# Supplementary Note: Sequential Mutations in a Minibinder Against a Neisseriaceae YecA Family Protein

The target was a YecA family protein from Neisseriaceae, possibly one domain of the full sequence.

Target sequence: MTPQQTIAQLLNAHAAEGAAMRDDEVQAYLTAWASGPDDITDNLPQISADIIGDSPLNDEDKARVGQAVSAWAEELRQAWAQKQPPALLLHEYDNGEPDYFSWCNAYLYALDTTPTDWFAAIDDEEFEDLFYPLMALGGIYEEDDVLSDLDDSEIRSLQDEVPHAVRDIHAYWHAVKNKPQTVRREGAKTGRNDPCPCGSGKKYKACCGRN

Starting binder: SDPGDEILASDVDDDGNLYLLVRDPDGEYFHIIRRADGTVERILVRDRREYARIVLRVFGLGQLEDRFLFRR

Structure prediction before any mutation:
Amino acid sequence: MTPQQTIAQLLNAHAAEGAAMRDDEVQAYLTAWASGPDDITDNLPQISADIIGDSPLNDEDKARVGQAVSAWAEELRQAWAQKQPPALLLHEYDNGEPDYFSWCNAYLYALDTTPTDWFAAIDDEEFEDLFYPLMALGGIYEEDDVLSDLDDSEIRSLQDEVPHAVRDIHAYWHAVKNKPQTVRREGAKTGRNDPCPCGSGKKYKACCGRN
Amino acid sequence: SDPGDEILASDVDDDGNLYLLVRDPDGEYFHIIRRADGTVERILVRDRREYARIVLRVFGLGQLEDRFLFRR
Repeated sequence: MTPQQTIAQLLNAHAAEGAAMRDDEVQAYLTAWASGPDDITDNLPQISADIIGDSPLNDEDKARVGQAVSAWAEELRQAWAQKQPPALLLHEYDNGEPDYFSWCNAYLYALDTTPTDWFAAIDDEEFEDLFYPLMALGGIYEEDDVLSDLDDSEIRSLQDEVPHAVRDIHAYWHAVKNKPQTVRREGAKTGRNDPCPCGSGKKYKACCGRN
Repeated sequence: SDPGDEILASDVDDDGNLYLLVRDPDGEYFHIIRRADGTVERILVRDRREYARIVLRVFGLGQLEDRFLFRR
């Protein structure tokens, strides 16, 4: 069995009950981890625990999940290193439409679990803007409000952007990780979360610090 | 925040200024800044892109996770 098939066999029924990640969500979660600066191997116990969640697996099946996660992470690492990343693993709704919500939401969830806070480590608006398709499709808006009302054309355009956004995020981190030493830019005298000195009432990073 | 606002994210800086992202009862989003000197600003969030930028730049995804972004 492939790592993906093992995850699906052990977890997909529990994911339907909200207890675990589903195999598509695991691919997204591991894809984000693989792109960033934190080593999956060094964090494998926590990654495996996050994927399993509250699932009532026995110790043997938890070990099988851990082994599948490790093997799948290595496959992803190799595919990305060869510049041949796999297609997004997408489930379909009953009407046949692709489930980008689950995939994008799991990708974003990974950013909350990694030891490095990506947006603290990288103060770059172009990097931040890469995440818009993931955020728009991944459920950062309240259901049933005006900000969540995307028409079908907008949704399809964002869906088409997701693979490109993921590749660009990965490429950004690759460039950062391969530099001999990160140039330490003196932080702005104003902290990112401080009120902007312009008097707009926004945090500095959301106003004058957004360049 | 006003009565009836749903608080989606909050953060306090080293100077004691409070930052909020809220959804009001009419479904509109606001960025609120309550300064240490007692002044309060309530800023309408105009569109989807501005909302996403505020989340990433001001609060971070981790501050919103438990409310709507990362769990079903």

Every structure and every outcome below came from computational prediction; none was measured in an experiment.

## 1. Arg67Lys

Carrying Arg67Lys, the candidate was predicted to form a stronger interaction with the target than the starting design did, and it became the current lead. Arg67, on the binder's second helix, had made no steady contact with the target. Lys67 formed a salt bridge with target Glu142, packed against target Ile140 and made a hydrogen bond from its own backbone to target Asn105. Both side chains are positively charged, so charge alone does not explain the gain; the shift in pose that came with the mutation probably mattered.

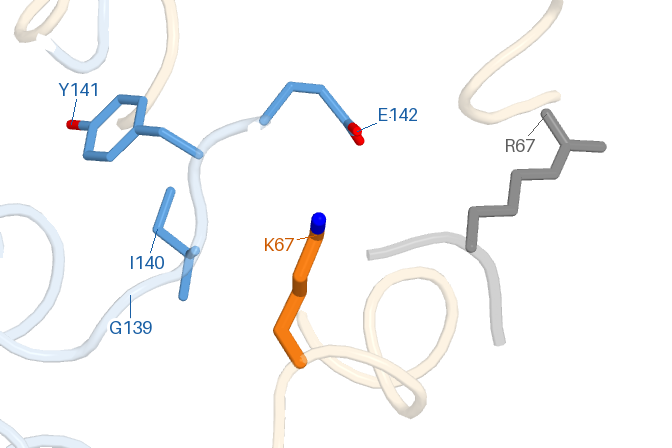
Close-up of Arg67Lys with target residues Gly139, Ile140, Tyr141 and Glu142; the old side chain is gray, the new one orange and the target blue, with the old binder laid onto the new pose. Here and below, any dashes link polar atoms that lie close in one sampled model; only those that persist from model to model count as bonds in the text.

## 2. Leu64Phe

The affinity of the Leu64Phe candidate was predicted to rise above that of the current lead, which it replaced. Residue 64 lies on the binder's second helix, where Leu64 had rested against target Ile140. Phe64 kept that contact, and its larger apolar surface may have suited this greasy spot better. The pose also moved: binder Asp11 gained a salt bridge with target Lys205, and binder Tyr19 came to pack on target Ala206, while binder Tyr51 lost its contact with Ile140.

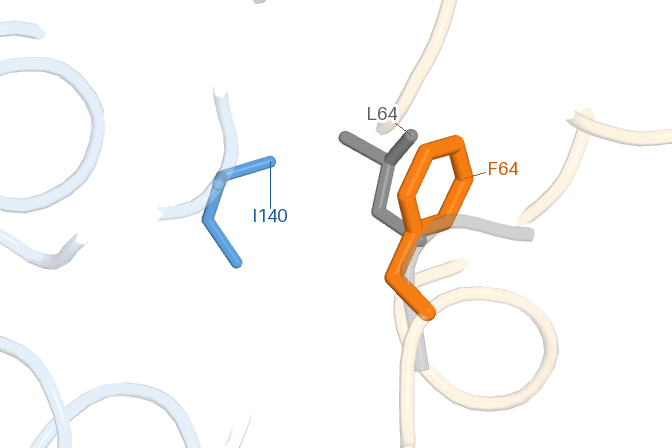
Close-up of Leu64Phe beside target Ile140.

## 3. Phe70Trp

For Phe70Trp, the predicted effect on binding was null, and the current lead stayed in place. Phe70, in the binder's C-terminal loop, had packed against target Ala20, Met21, Glu25, Ala106 and Tyr109. Trp70 kept only the contact with Tyr109, and neighboring binder Arg71 lost its own packing there. That so much contact could go without a predicted penalty suggests that this stretch of the loop contributed little to binding.

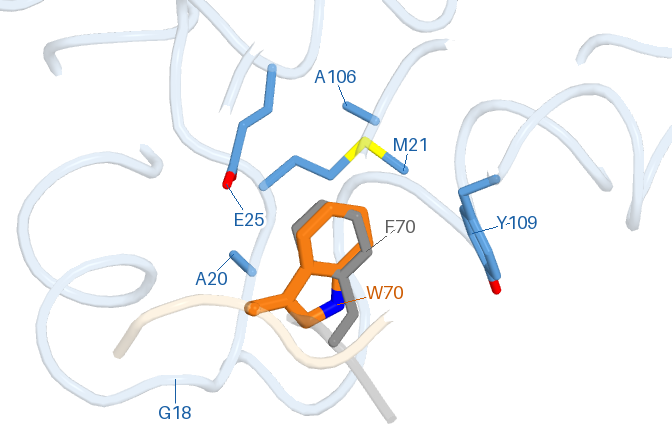
Close-up of Phe70Trp with target residues Gly18, Ala20, Met21, Glu25, Ala106 and Tyr109.

## 4. Gln63Glu

Gln63Glu was predicted to leave the binder's hold on the target looser than in the current lead, which was therefore kept. Neither Gln63 nor Glu63, on the second helix, made steady contact with the target, so any effect was indirect. In the shifted pose, binder Arg23 lost its salt bridge with target Asp145, and binder Tyr29 lost both its hydrogen bond to Asp145 and its packing there. Those losses may account for the result, but the contacts do not show how residue 63 would cause them.

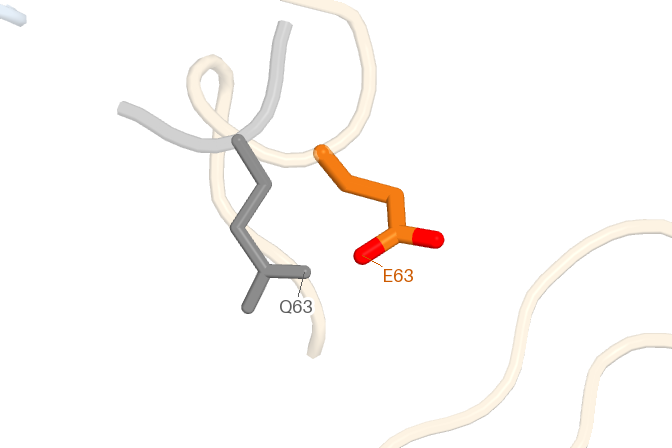
Close-up of Gln63Glu, with no target residue near enough to be drawn.

## 5. Asp11Tyr/Phe68Leu/Phe70Trp

With Asp11Tyr/Phe68Leu/Phe70Trp, the overall complex was predicted to be more tightly bound, and this candidate became the current lead. On the first strand, Asp11 gave up its salt bridge with target Lys205, and Tyr11 packed on target Arg192 instead. Leu68 kept the contacts Phe68 had made with target Leu108, Tyr109 and Ile140. Trp70 touched target Gly18 and Asn105 only lightly. Nearby, binder Ser10 gained a hydrogen bond to the backbone of target Asn211. Phe70Trp had been neutral by itself in the previous lead, so the gain more likely came from the other two mutations or from the combination, which this trial could not separate.

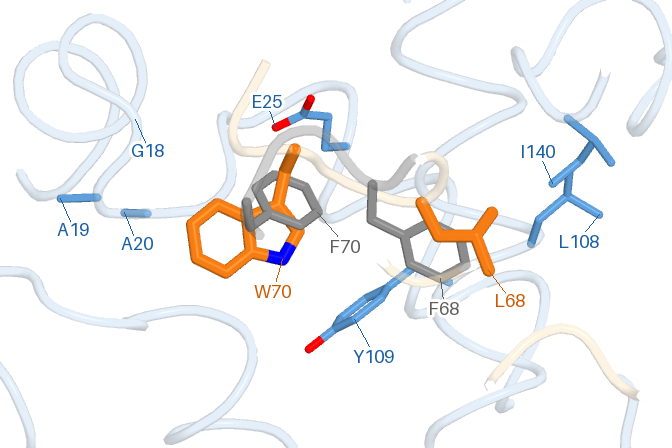
Close-up of Phe68Leu and Phe70Trp with target residues Gly18, Ala19, Ala20, Glu25, Leu108, Tyr109 and Ile140.

## 6. Arg23Ser/Arg48Lys/Leu56Phe/Glu65Lys

The effect of Arg23Ser/Arg48Lys/Leu56Phe/Glu65Lys on target engagement was predicted to be greatly reduced relative to the current lead, which was retained. Arg23, on the second strand, had formed salt bridges with target Glu142, Asp144 and Asp145; Ser23 made no steady contact. On the first helix, Arg48 had packed among target Tyr132, Tyr141, Leu147 and Leu150, whereas Lys48 kept only Leu147 from that group and gained a salt bridge with target Glu154. Phe56 lost target Phe131 but kept Phe119 and Met135. Lys65 turned a like-charge encounter with target Asp112 into a salt bridge, which evidently did not rescue the set. Losing the positive charge at position 23 is a plausible contributor, though the four effects cannot be separated.

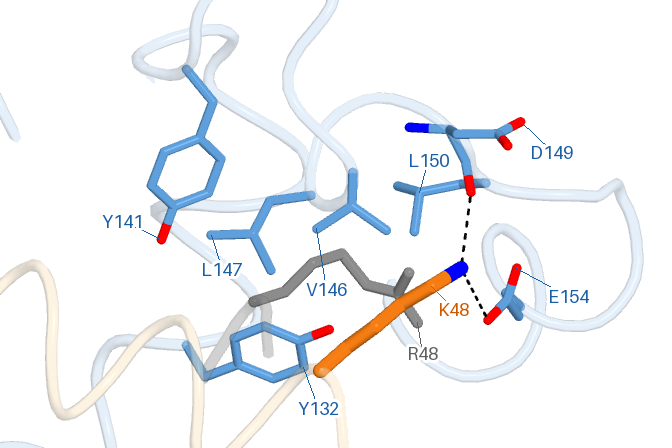
Close-up of Arg48Lys with target residues Tyr132, Tyr141, Val146, Leu147, Asp149, Leu150 and Glu154.

## 7. Val45Ile

Carrying Val45Ile, the candidate was predicted to bind about as strongly as the current lead, which did not change. Position 45 is in a binder loop and made no steady contact with the target before or after. Elsewhere, binder Arg53 gained a salt bridge with target Glu125, while binder Leu68 lost its packing on target Leu108 and Ile140. A small apolar swap away from the interface would be expected to matter little.

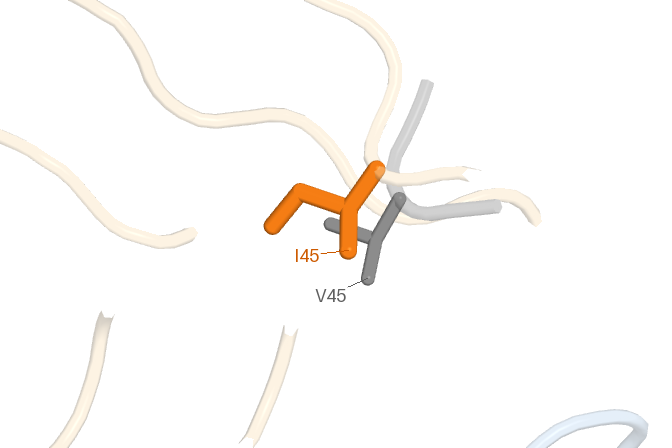
Close-up of Val45Ile, with no target residue near enough to be drawn.

## 8. Gln63Tyr/Lys67Arg/Leu68Arg/Trp70Phe

The affinity of the Gln63Tyr/Lys67Arg/Leu68Arg/Trp70Phe candidate was predicted to sink far below that of the current lead, which was kept. Arg67 preserved the salt bridge with target Glu142 but lost Lys67's packing on target Ile140 and its backbone hydrogen bond to target Asn105. Leu68 had packed on target Leu108, Tyr109 and Ile140; Arg68 packed only on Asn105. Tyr63 and Phe70 made no steady contact, replacing residues that had made only slight ones. Putting a charged side chain where Leu68 had met apolar surface probably hurt, but the mutations were tested only together.

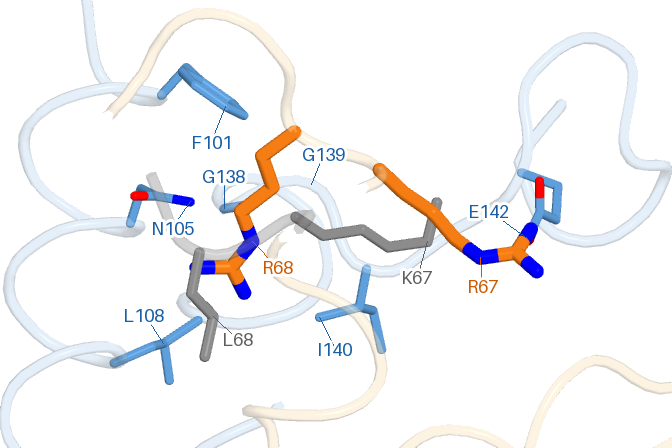
Close-up of Lys67Arg and Leu68Arg with target residues Phe101, Asn105, Leu108, Gly138, Gly139, Ile140 and Glu142.

## 9. Ala52Met/Arg57Lys/Gly62Tyr

For Ala52Met/Arg57Lys/Gly62Tyr, the predicted effect on binding was strongly unfavorable, and the current lead stood. In that lead, Ala52 packed on target Met135, Arg57 formed salt bridges with target Asp123, Glu125 and Glu128, and the backbone of Gly62 hydrogen-bonded to target Asp112. The model could not place this candidate on the target reliably, so its new contacts cannot be read. Bulkier side chains at positions 52 and 62 may have crowded a close-fitting surface, but no single mutation can be blamed.

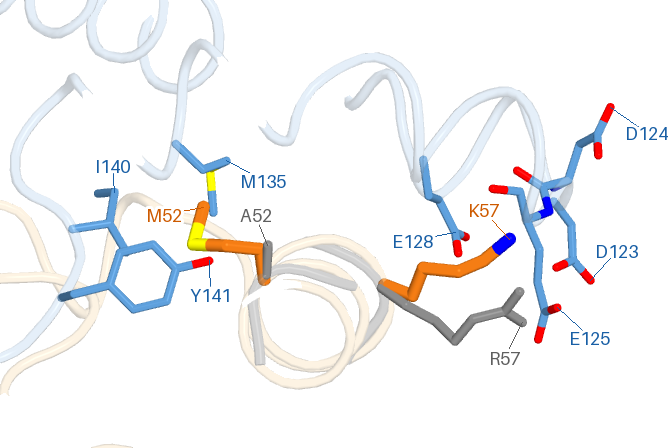
Close-up of Ala52Met and Arg57Lys, the variant laid onto the earlier design's pose, with target residues Asp123, Asp124, Glu125, Glu128, Met135, Ile140 and Tyr141.

## 10. Leu8Arg/Glu28Arg/Gln63Glu/Phe64Trp

Leu8Arg/Glu28Arg/Gln63Glu/Phe64Trp was predicted to leave the binder's hold on the target tighter than before, and this candidate became the current lead. The clearest local change was at position 64: Phe64 had touched target Ile140 only lightly, whereas Trp64 packed on it and its side chain hydrogen-bonded to that residue's backbone. Arg8 and Arg28 made only slight contacts, with target Glu142 and Val146 respectively, and Glu63 made no steady one. Tryptophan pairs a large aromatic surface with a polar group, which may have suited this spot. The shares of the four mutations remain unresolved, although Gln63Glu alone had been unfavorable in an earlier lead.

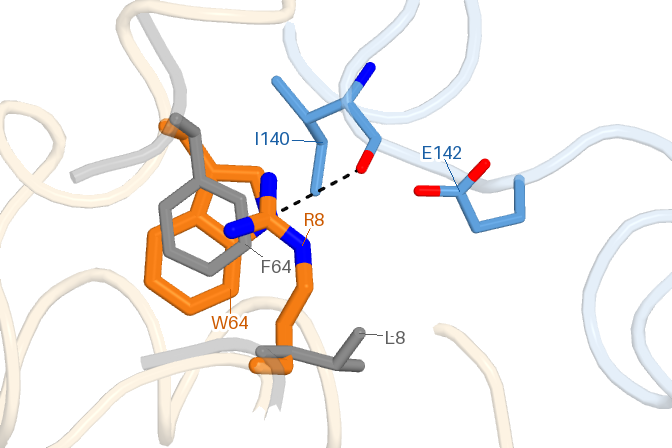
Close-up of Leu8Arg and Phe64Trp with target residues Ile140 and Glu142.

## 11. Arg72Lys

With Arg72Lys, the overall complex was predicted to be just as tightly bound, and the current lead was unchanged. At this last position of the binder, Arg72 and Lys72 each touched target Gly18 only slightly. Both carry a positive charge, so a neutral result was unsurprising.

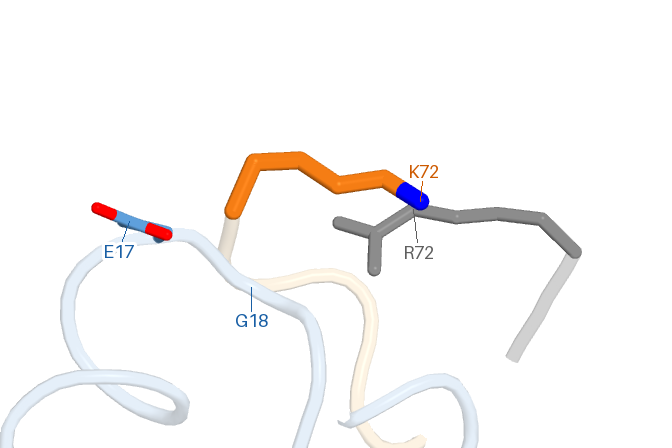
Close-up of Arg72Lys with target residues Glu17 and Gly18, the old binder laid onto the new pose.

## 12. Gly62Asn/Leu68Phe/Arg71Phe

The effect of Gly62Asn/Leu68Phe/Arg71Phe on target engagement was predicted to be comparable to the current lead, which remained. Asn62 kept the backbone hydrogen bond to target Asp112, and Phe68 kept Leu68's packing on target Leu108 and Tyr109. Arg71 had made no steady contact, while Phe71 packed on Tyr109; binder Leu69 lost its packing on that same residue. The preserved contacts and this local exchange fit a neutral outcome.

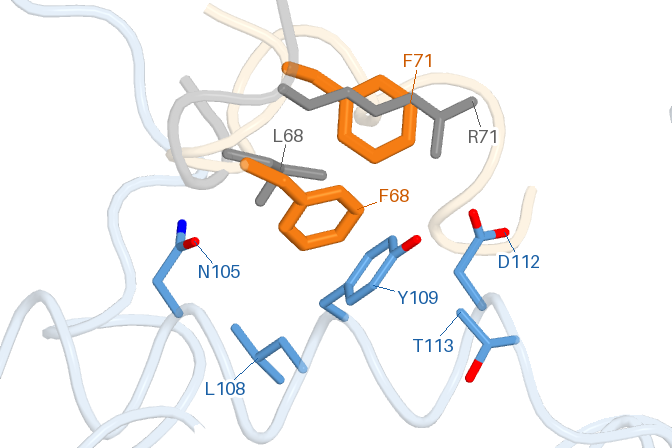
Close-up of Leu68Phe and Arg71Phe with target residues Asn105, Leu108, Tyr109, Asp112 and Thr113.

## 13. Leu56His/Arg57Asn/Trp70Ile

Carrying Leu56His/Arg57Asn/Trp70Ile, the candidate was predicted to interact far more weakly with the target than the current lead, which was kept. Leu56 had packed among target Phe119, Phe131 and Met135, and Arg57 had formed salt bridges with target Glu125 and Glu128. Trp70 had made only slight contacts. The model gave no dependable pose for the candidate, so the replacements' contacts are unknown. Swapping an apolar side chain for a polar one and removing a positive charge could both have cost binding, but the trial does not separate them.

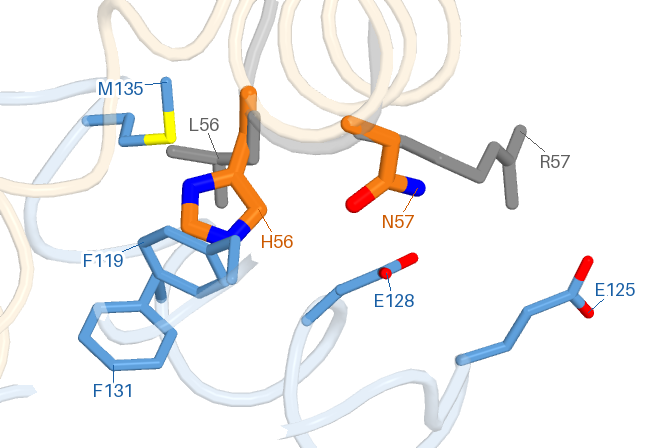
Close-up of Leu56His and Arg57Asn, the variant laid onto the earlier design's pose, with target residues Phe119, Glu125, Glu128, Phe131 and Met135.

## 14. Arg48Glu

The affinity of the Arg48Glu candidate was predicted to sink far below that of the current lead, which stayed in place. Arg48 had packed on target Tyr132, Tyr141, Leu147 and Leu150, and its side chain had hydrogen-bonded to the backbones of target Ala136 and Leu147. Glu48 kept the two tyrosine contacts and its own backbone hydrogen bond to Tyr141, but lost the rest. With only one mutation made, the loss traces to this position; a shorter side chain of opposite charge probably could not replace arginine here.

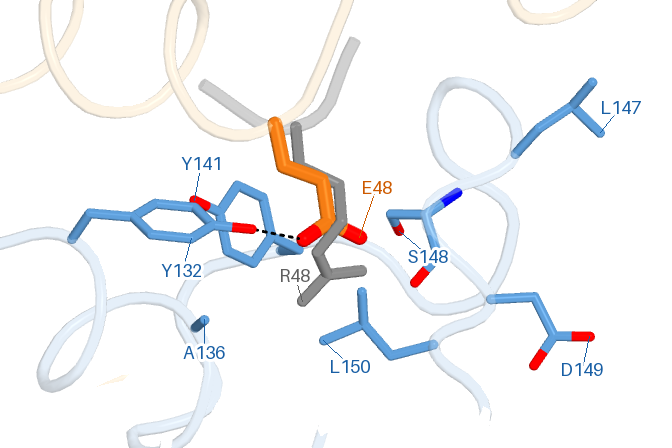
Close-up of Arg48Glu with target residues Tyr132, Ala136, Tyr141, Leu147, Ser148, Asp149 and Leu150.

## 15. Arg23Glu/Gly27Pro/Leu68Ala/Leu69Phe

For Arg23Glu/Gly27Pro/Leu68Ala/Leu69Phe, the predicted effect on binding was strongly unfavorable, and the current lead was retained. Arg23 had formed a salt bridge with target Asp144; Glu23 made no steady contact. Pro27 lost Gly27's backbone pairing with target Val146, and Ala68 lost Leu68's packing on target Leu108 and Tyr109. Phe69 packed on target Phe101 but gave up Leu69's backbone hydrogen bond to target Asn105. Reversing the charge beside an acidic patch was probably harmful, though its share is unknown.

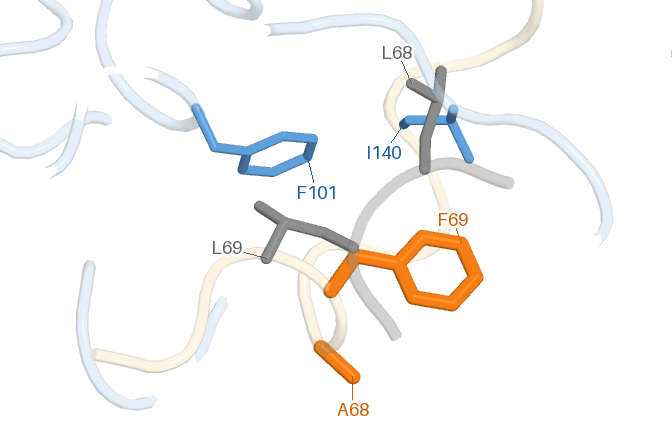
Close-up of Leu68Ala and Leu69Phe with target residues Phe101 and Ile140, the old binder laid onto the new pose.

## 16. Asp66Phe/Leu68Arg/Leu69Tyr/Trp70Leu

Asp66Phe/Leu68Arg/Leu69Tyr/Trp70Leu was predicted to leave the binder's hold on the target much looser, and the current lead was kept. Asp66 had sat near like-charged target Glu142; Phe66 packed on target Leu108, Tyr109 and Asp112 instead. Arg68 lost Leu68's packing on Leu108 and Tyr109, Tyr69 kept Tyr109 but lost the backbone hydrogen bond to target Asn105, and Leu70 made no steady contact. Exchanging apolar Leu68 for a charged residue may have contributed, as part of an unresolved combination.

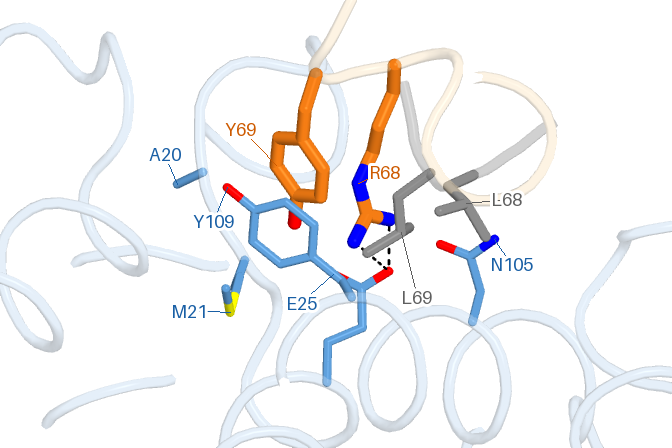
Close-up of Leu68Arg and Leu69Tyr with target residues Ala20, Met21, Glu25, Asn105 and Tyr109, the old binder laid onto the new pose.

## Final design and lessons

The best design overall was the candidate from trial 10, predicted to bind far better than the starting binder.

Final binder: SDPGDEIRASYVDDDGNLYLLVRDPDGRYFHIIRRADGTVERILVRDRREYARIVLRVFGLGEWEDKLLWRR

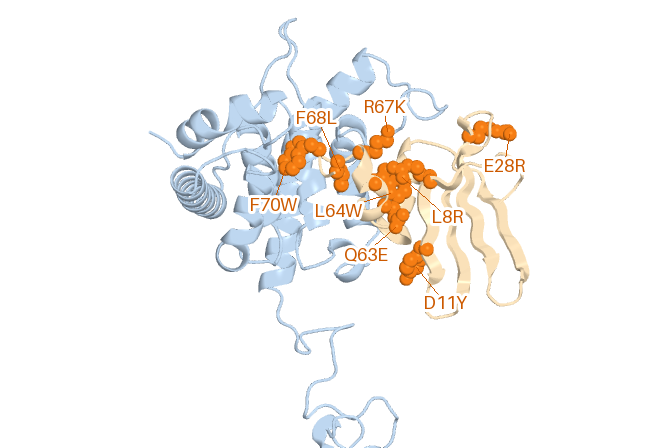
The whole final complex, with the target pale blue, the binder pale orange and the side chains that differ from the start shown as orange spheres.

The predictions favor a binder that joins an apolar helical face to well-placed positive charges. Position 48 has the clearest support: arginine fits among target Tyr132, Tyr141, Leu147 and Leu150, and glutamate alone was heavily penalized. Arg23 and Arg57 face acidic target residues, and every set that replaced either one fared far worse, though always alongside other mutations. Lysine is favored at position 67, where it reaches Glu142, Ile140 and Asn105.

Position 64 appears to want a large aromatic side chain against Ile140: phenylalanine helped on its own, and tryptophan belonged to a set that improved further. Position 68 seems to want a sizable apolar side chain, since leucine and phenylalanine both served, while arginine and alanine appeared only in failing sets. Leu56 likewise meets an apolar pocket. Positions 45 and 72 tolerated conservative swaps, and position 70 accepted phenylalanine or tryptophan.

The predictions advise against negative charge at position 48 and, less certainly, at position 23. They also give tentative reasons to avoid proline at position 27 and bulky residues at positions 52 and 62. Position 63 depends on context: glutamate hurt alone, yet was present in the best design.